# Swapping side chains on a minibinder for a Saccharothrix N-acetyltransferase

The starting design is a 63-residue minibinder that rests its second and third helices against an N-acetyltransferase from Saccharothrix and trails an acidic tail across it.

Target: MTSNEPWARTERLELRRWAPEHLAELRALAVLPEIVRYVGDGRPWSESTVTTRHREVLEHWRRQGFGWLAAHDGTGAFVGLVAVTRRSGEDSGIGVPAVEVGYWVVPGAWGRGYGTEATGAVVAEVFARGHADLLVARYDPANTASGRLLAKLSFTPHHVVDGERPLAYTVLARPDR

Starting design: MKISKRDLSFDEIEEALAGMSDLERVEFFGELYRVNPKMFQRFIKERRRRAGKDDDFDDFDYI

The two are predicted to dock like this:
């Protein structure tokens, strides 16, 4: 155990590096229909999907030195996660390398501004630590709450991939220093 | 290069990207989408194909 300090801190939250013990939290969220409604095919994740994604996140941290953050409130309760993933120019959807950002909040904590608070802090810290010059976030346009959150964080529209499950892509460049 | 509604080849788009920073490229692709969205989609798909990527779905989106 090298440090007990969170990776970042907000008014109400501690943001900590995703760790092996967070598998249980991911499992609990990823099976909830209201969480996955706008994710992928919209179905609750299988156990194999949960364990595979958790392993990939742990490996991303080892390789890159940044990754998903677990958010905990002042009582220590898990509030949600901020997903942070380096994407190649082929995988970012915008034609250049970028860091993709996403977020889930436990349903009992919805409506309290935690998504904006956690995601905003992670975005700022990713830029401050030099992990990215360009961020991308994608969401189903029917998920208007996510669109408003991204706009509040100054992401701007880039394009939409139409289809049975449309995806809107938004981008945010690192501010000038 | 000016972007128009006429179709560009993959090589023409790659040539236009030469010398651009990543930020300039993201702006270029945004403009390509606004002017010729089908060409944008074809280019992104073709670049993935040339890189040996299949159409594996990366499902993590936030809410």
């Amino acid at each position: 155990m090298t440090s007990n300090e969170p990776w970042a801190r907000t008014e109400r939250l501690e943001l900590r590096r995703w760790a092996p013990e967070h598998l249980a939290e991911l499992r609990a969220l990823a099976v909830l229909p209201e969480i996955v409604r706008y994710v992928g095919d919209g179905r609750p994740w299988s156990e194999s999907t949960v364990t595979t994604r958790h392993r990939e996140v742990l490996e991303h941290w080892r390789r890159q030195g940044f990754g998903w953050l677990a958010a905990h409130d002042g009582t220590g309760a898990f509030v949600g996660l901020v997903a942070v993933t380096r994407r190649s120019g082929e995988d970012s959807g915008i034609g250049v390398p970028a860091v993709e950002v996403g977020y889930w909040v436990v349903p009992g904590a919805w409506g309290r501004g935690y998504g904006t608070e956690a995601t905003g802090a992670v975005v700022a810290e990713v830029f401050a630590r030099g992990h990215a010059d360009l961020l991308v976030a994608r969401y189903d346009p029917a998920n208007t709450a996510s669109g408003r959150l991204l706009a509040k964080l100054s992401f701007t529209p880039h394009h939409v991939v139409d289809g049975e499950r449309p995806l809107a892509y938004t981008v945010l460049a690192r501010p000038d220093r | 290069m000016k972007i128009s509604k006429r179709d560009l080849s993959f090589d023409e788009i790659e040539e236009a990207l030469a010398g651009m920073s990543d930020l300039e490229r993201v702006e270029f692709f945004g403009e390509l989408y606004r002017v010729n969205p089908k060409m944008f989609q074809r280019f992104i798909k073709e670049r993935r194909r040339r890189a040996g990527k299949d159409d594996d779905f990366d499902d993590f989106d936030y809410i």

Helix 2 meets the target's I94–V96 loop and H158–V160 strand, helix 3 reaches that strand and the target's E90 and D91, and the tail extends to the target's G40 and Y103. All structures and binding changes here are computed, not measured. Each variant is compared with the template, the best design so far.

## Q41->F and I44->R

With Q41->F and I44->R in helix 3, predicted affinity rises. Q41 only grazed the target's V160, whereas F41 lies against its H159 and V161. R44 exchanges a glancing contact with target G95 for hydrogen bonds to target H159, Y169 and the G93 backbone. Either the broader ring or the longer polar reach could be responsible, and both enter the template.

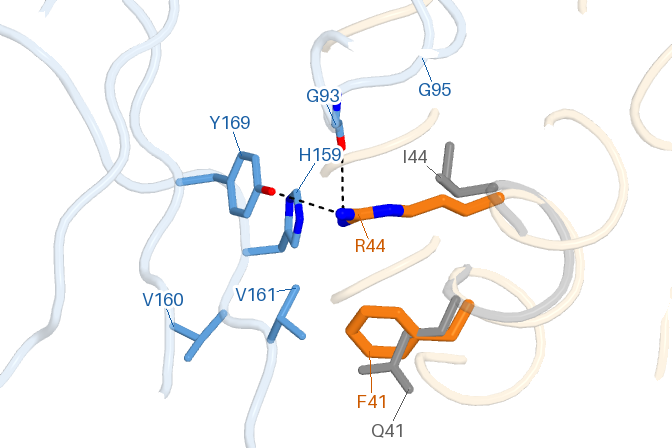
Q41->F and I44->R near target G93, H159, V161 and Y169, with old side chains gray, new ones orange and target residues blue. Dashes in these pictures mark polar contacts in a single prediction; the discussion ignores those that don't recur across predictions.

## D22->H and F60->N

Combining D22->H in helix 2 with F60->N in the tail makes predicted binding much weaker. H22 keeps the contact with target V96 and adds P97 and L134. N60, replacing a loosely engaged ring, hydrogen-bonds to the target backbone at Y38 and G40. Binder V26 loses target I94 and R44 loses target Y169, but the contacts hardly explain so large a drop.

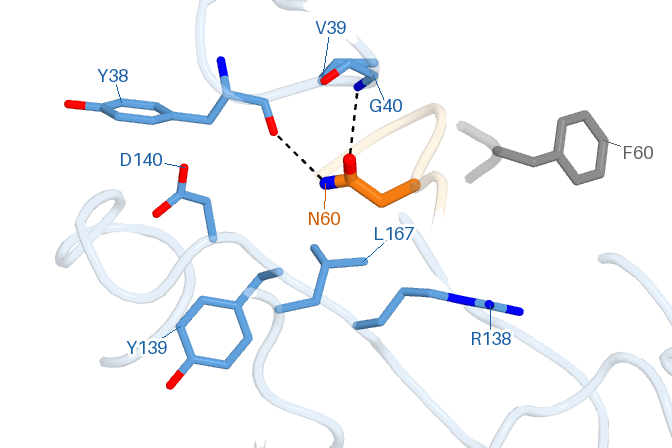
F60->N near target Y38, G40 and R138, with the old binder overlaid on the new pose.

## Y33->K and Y62->F

Y33->K in helix 2 and Y62->F in the tail are predicted to diminish binding sharply, leaving no reliable pose. Y33 lay against target H159 and hydrogen-bonded to the V160 backbone, while Y62 touched target V39, G40, R138 and L167. Losing the whole ring at 33 plausibly costs more than losing a hydroxyl at 62.

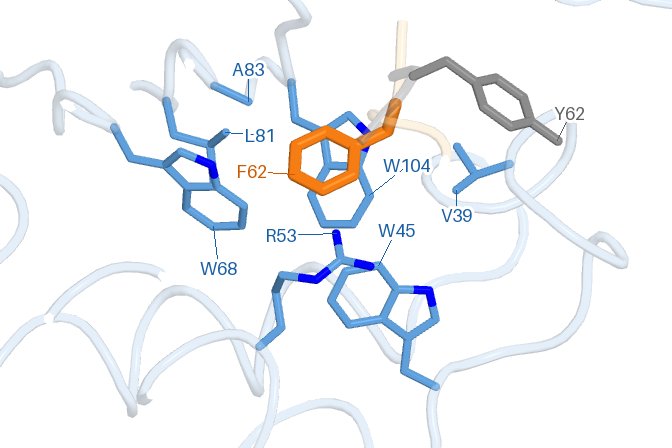
Y62->F with target V39, W45, W68 and W104.

## F29->L and Y62->Q

Predicted binding is stronger with F29->L in helix 2 and Y62->Q in the tail. Leucine covers target G95 as phenylalanine did, with less bulk. Q62 stays against target R138 and L167, and its amide suits the exposed backbone nearby, where it gains a hydrogen bond to target G40. Binder D58 also forms a salt bridge with target R53. Both swaps carry forward.

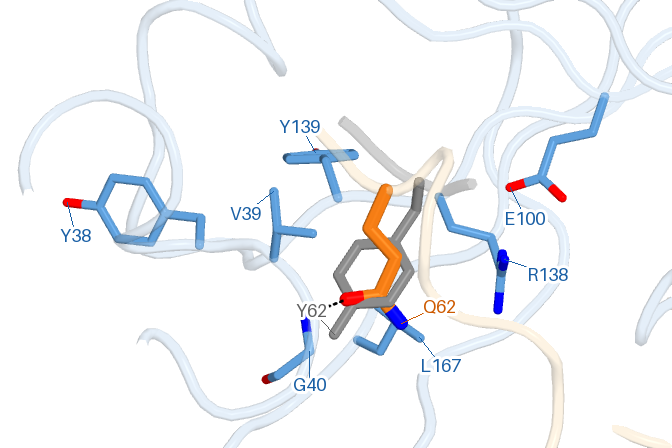
Y62->Q near target G40, R138 and L167.

## G30->Q and F41->P

When G30->Q in helix 2 accompanies F41->P in helix 3, predicted affinity falls steeply. Q30 touches target H158 and hydrogen-bonds to the P157 backbone, but glycine's backbone bond to H158 is gone. Proline gives up the ring's contacts with target H159 and V161 and may distort the helix too.

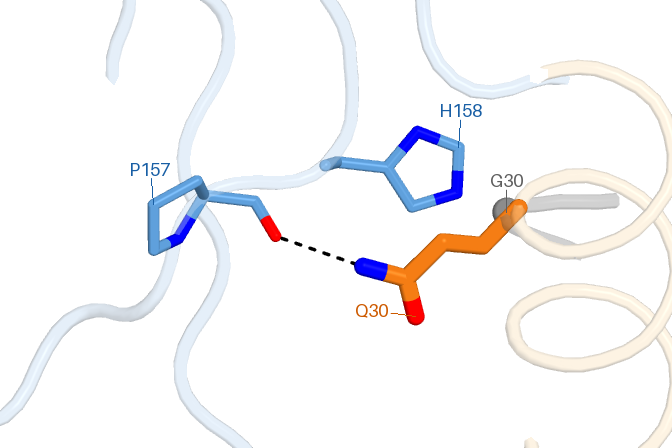
G30->Q beside target P157 and H158.

## L29->A and F40->K

L29->A in helix 2 with F40->K in helix 3 gives far weaker predicted binding, and the model cannot place the binder with confidence. L29 covered target G95, and F40 leaned on target H158 and H159. Shrinking one and charging the other probably strips the interface of hydrophobic surface.

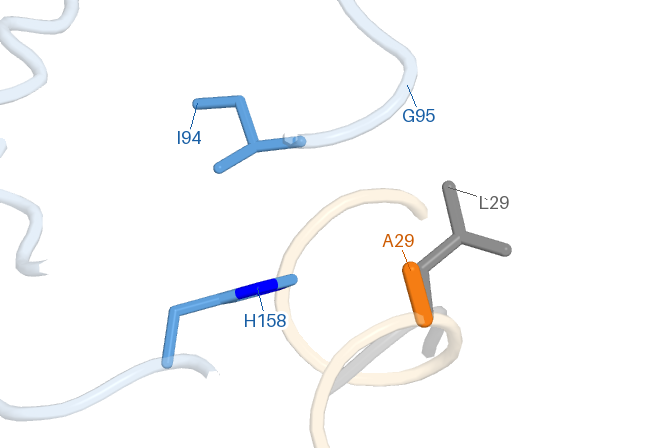
L29->A near target I94, G95 and H158, overlaid on the earlier pose.

## R25->Y and K53->D

After R25->Y in helix 2 and K53->D in the loop beyond helix 3, predicted affinity plunges and the pose is uncertain. R25 rested against target V96, and K53 formed a salt bridge with target D91. An aspartate there would likely repel that acid, though the tyrosine may share the blame.

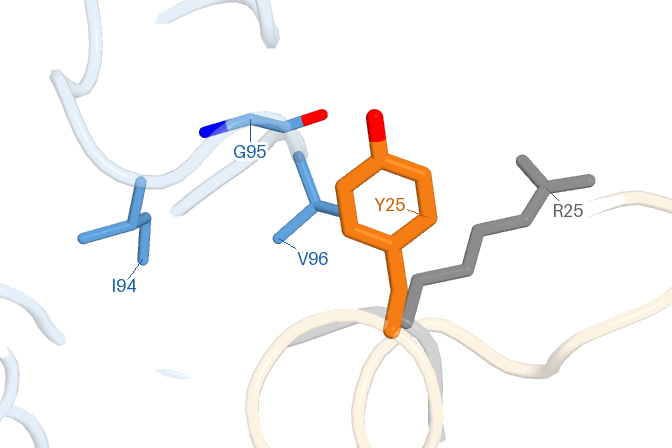
R25->Y beside target I94, G95 and V96.

## R44->L and R47->K

The helix 3 swaps R44->L and R47->K are predicted to diminish binding greatly, with no dependable pose. R44 hydrogen-bonded to target H159 and the G93 backbone, and R47 to the target's G95 backbone. Lysine can still donate such bonds but leucine's side chain cannot, which makes position 44 the likelier culprit.

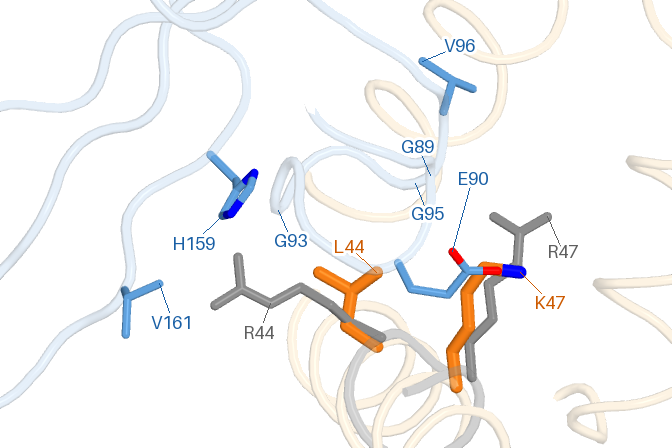
R44->L and R47->K near target G93, G95 and H159, overlaid on the earlier pose.

## D59->R and F60->R

Two tail swaps, D59->R and F60->R, are predicted to boost binding. D59 simply touched target G40. R59 forms a salt bridge with target D140 and hydrogen-bonds to the target backbone at Y38, G40, R165 and P166, despite R165's like charge. R60 leaves the ring's contacts with target W45, T49 and R53 and bonds through its backbone to target R138. Arginine's many donors seem suited to this cluster of acceptors, and both swaps join the template.

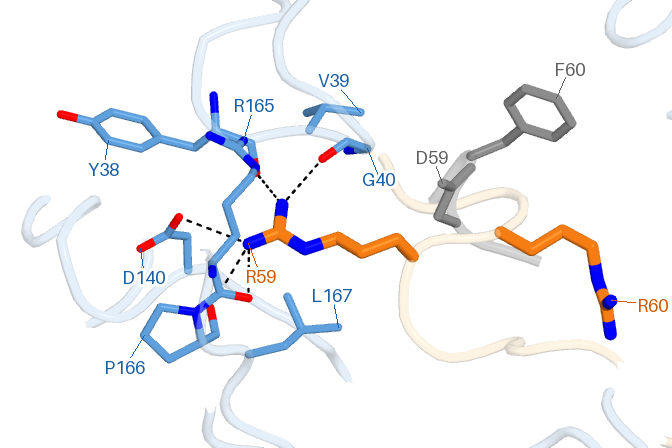
D59->R and F60->R near target Y38, G40, D140 and R165.

## R34->K and R47->L

With R34->K in helix 2 and R47->L in helix 3, predicted affinity is essentially unchanged. Neither residue at 34 engages the target steadily. L47 replaces the hydrogen bond to the target's G95 backbone with packing against E90 and G95, so that bond appears dispensable. The template stays as it is.

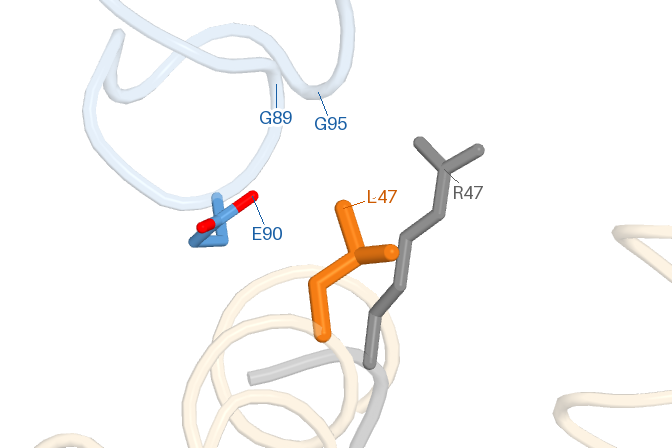
R47->L beside target E90 and G95.

## Y33->S and R60->E

Predicted affinity falls with Y33->S in helix 2 and R60->E in the tail. Serine hydrogen-bonds to the target's H158 backbone but loses tyrosine's contacts with H159 and V160. E60 gives up the bond to target R138 and finds no steady partner, while binder R59 loses target G40's backbone and L167.

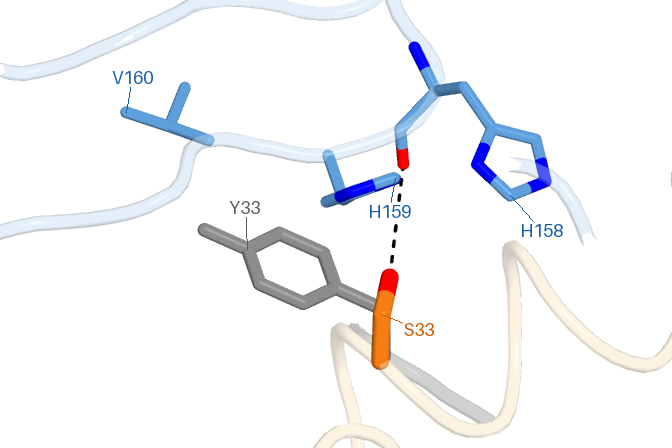
Y33->S beside target H158, H159 and V160.

## L29->H and F40->L

L29->H in helix 2 and F40->L in helix 3 make predicted binding much weaker, and no convincing pose emerges. Histidine brings polarity to the spot that covered target G95, and leucine lacks the flat face that met target H158 and H159. Either could unsettle the helices.

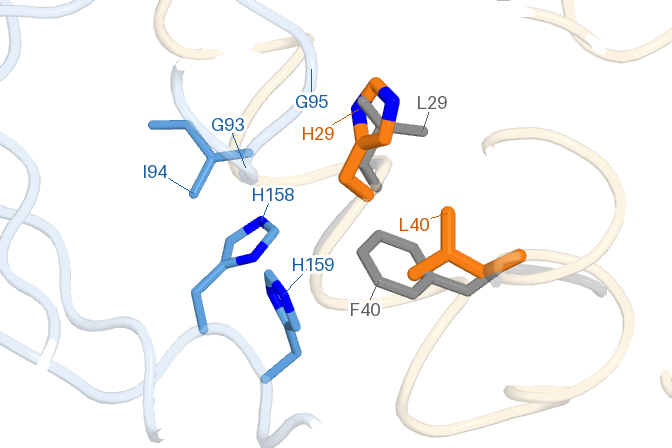
L29->H and F40->L near target G95, H158 and H159, overlaid on the earlier pose.

## Y33->S and Q62->Y

Pairing Y33->S with the tail swap Q62->Y is predicted to diminish binding. Serine again trades target H159 and V160 for the H158 backbone. Y62 keeps glutamine's bonds to the target's Y38 and G40 backbone and adds L167, but binder R59 loses those same backbone partners and target D140. The ring may be crowding it out.

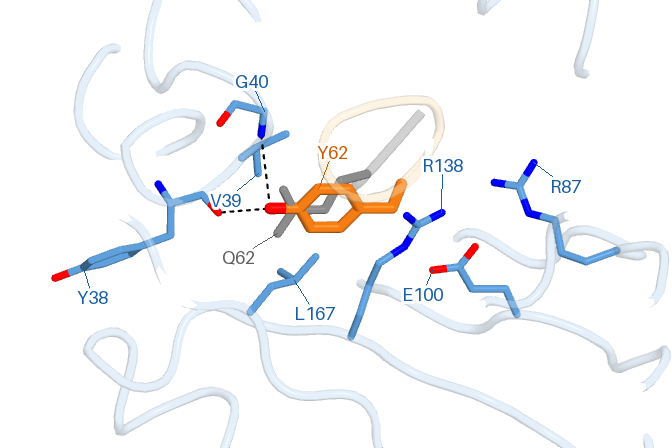
Q62->Y near target Y38, G40, R138 and L167.

## R47->V and R59->E

With R47->V in helix 3 and R59->E in the tail, predicted binding is weaker. V47 touches target E90 instead of bonding to G95. E59 abandons arginine's network for salt bridges with target R87 and R138, close to the like-charged D91, and binder D58 loses target Y169. Since leucine was tolerated at 47, the charge reversal is the stronger suspect.

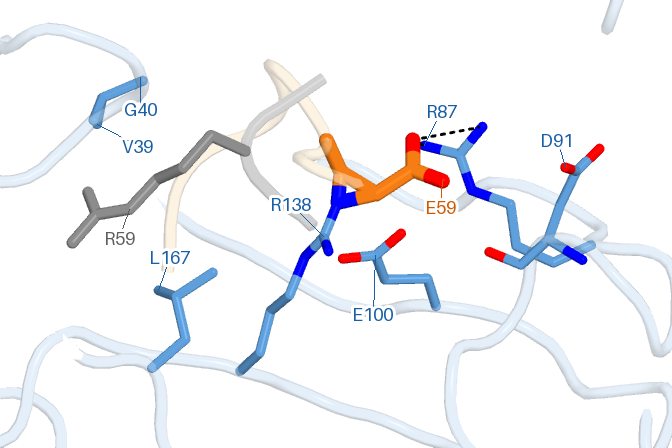
R59->E near target R87, D91 and R138.

## Y33->S and Q62->L

Predicted affinity falls when Y33->S is combined with Q62->L. Serine makes the same trade as before, while L62 leaves the target's Y38 and G40 backbone for its hydrophobic W68 and W104. All three S33 variants decline, which implicates the missing tyrosine, though none tests it alone.

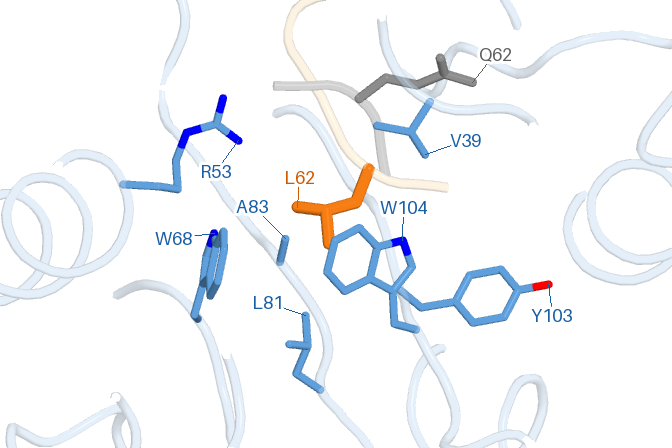
Q62->L near target W68 and W104, with the old binder overlaid on the new pose.

## L29->F and Y33->L

L29->F and Y33->L, both in helix 2, send predicted affinity down sharply and leave the placement unresolved. Phenylalanine covered target G95 in the starting design, so suspicion falls on L33, which has neither a ring for target H159 nor a hydroxyl for the V160 backbone.

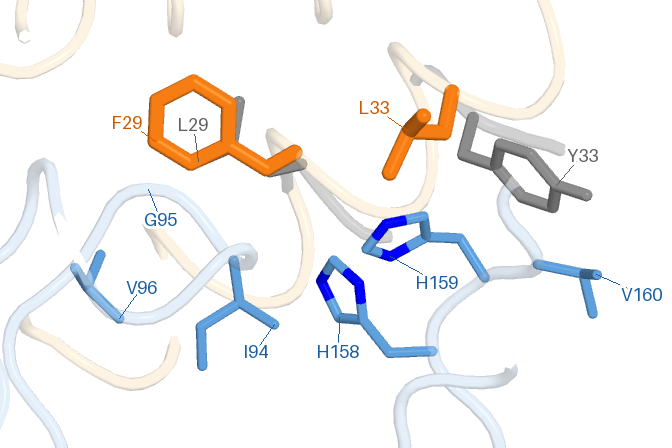
L29->F and Y33->L near target G95, H159 and V160.

## R25->F and F41->V

For R25->F in helix 2 and F41->V in helix 3, predicted binding is far weaker, without a trustworthy pose. A rigid ring may fit poorly where flexible arginine met target V96, as with tyrosine earlier. Valine is also probably too short to span target H159 and V161.

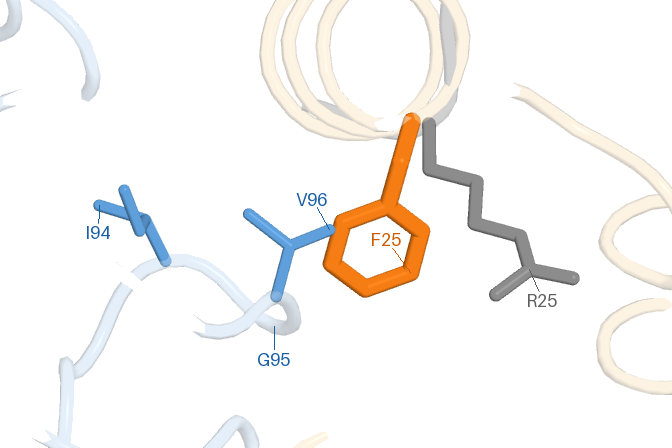
R25->F near target I94, G95 and V96, overlaid on the earlier pose.

## V26->Y and Y33->H

V26->Y and Y33->H in helix 2 are predicted to diminish binding severely. Y26 retains target L134 and H158 and reaches V171, but loses I94. H33 still touches target H159 yet misses the V160 backbone bond. Extra bulk at 26 and shorter reach at 33 could both matter.

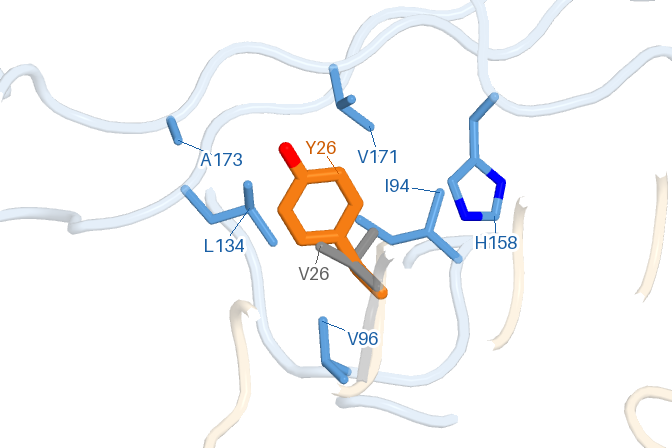
V26->Y among target I94, L134, H158 and V171.

## What this target wants

The best design carries F29->L, Q41->F, I44->R, D59->R, F60->R and Y62->Q. Its interface is confidently modelled, and its predicted binding is much stronger than the starting design's.

Final design: MKISKRDLSFDEIEEALAGMSDLERVEFLGELYRVNPKMFFRFRKERRRRAGKDDDFDRRDQI

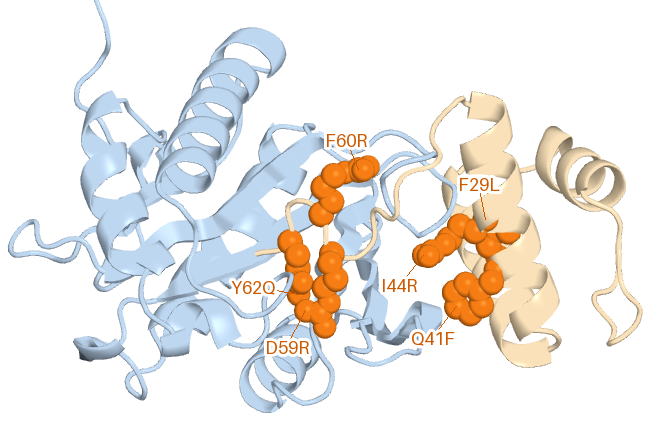
The final complex, with the target pale blue, the binder pale orange and the changed side chains as orange spheres.

Because the swaps came in pairs, individual preferences remain inferences. The predictions favor aromatic binder residues along the target's H158–V161 strand: tyrosine at 33 and phenylalanine at 40 and 41, with glycine at 30 and arginine at 44 supplying hydrogen bonds. Against the target's I94–V96 loop they favor a flexible arginine at 25, compact valine at 26 and leucine at 29. Binder K53 complements target D91, while positions 34 and 47 appear more forgiving.

In the tail, the predictions favor arginine at 59 and 60 and glutamine at 62, engaging the target's Y38–G40 backbone, R138 and D140. They argue against replacing Y33, F40 or F41, putting rings at 25 or 26, using small or polar residues at 29, and placing acids at 53, 59 or 60.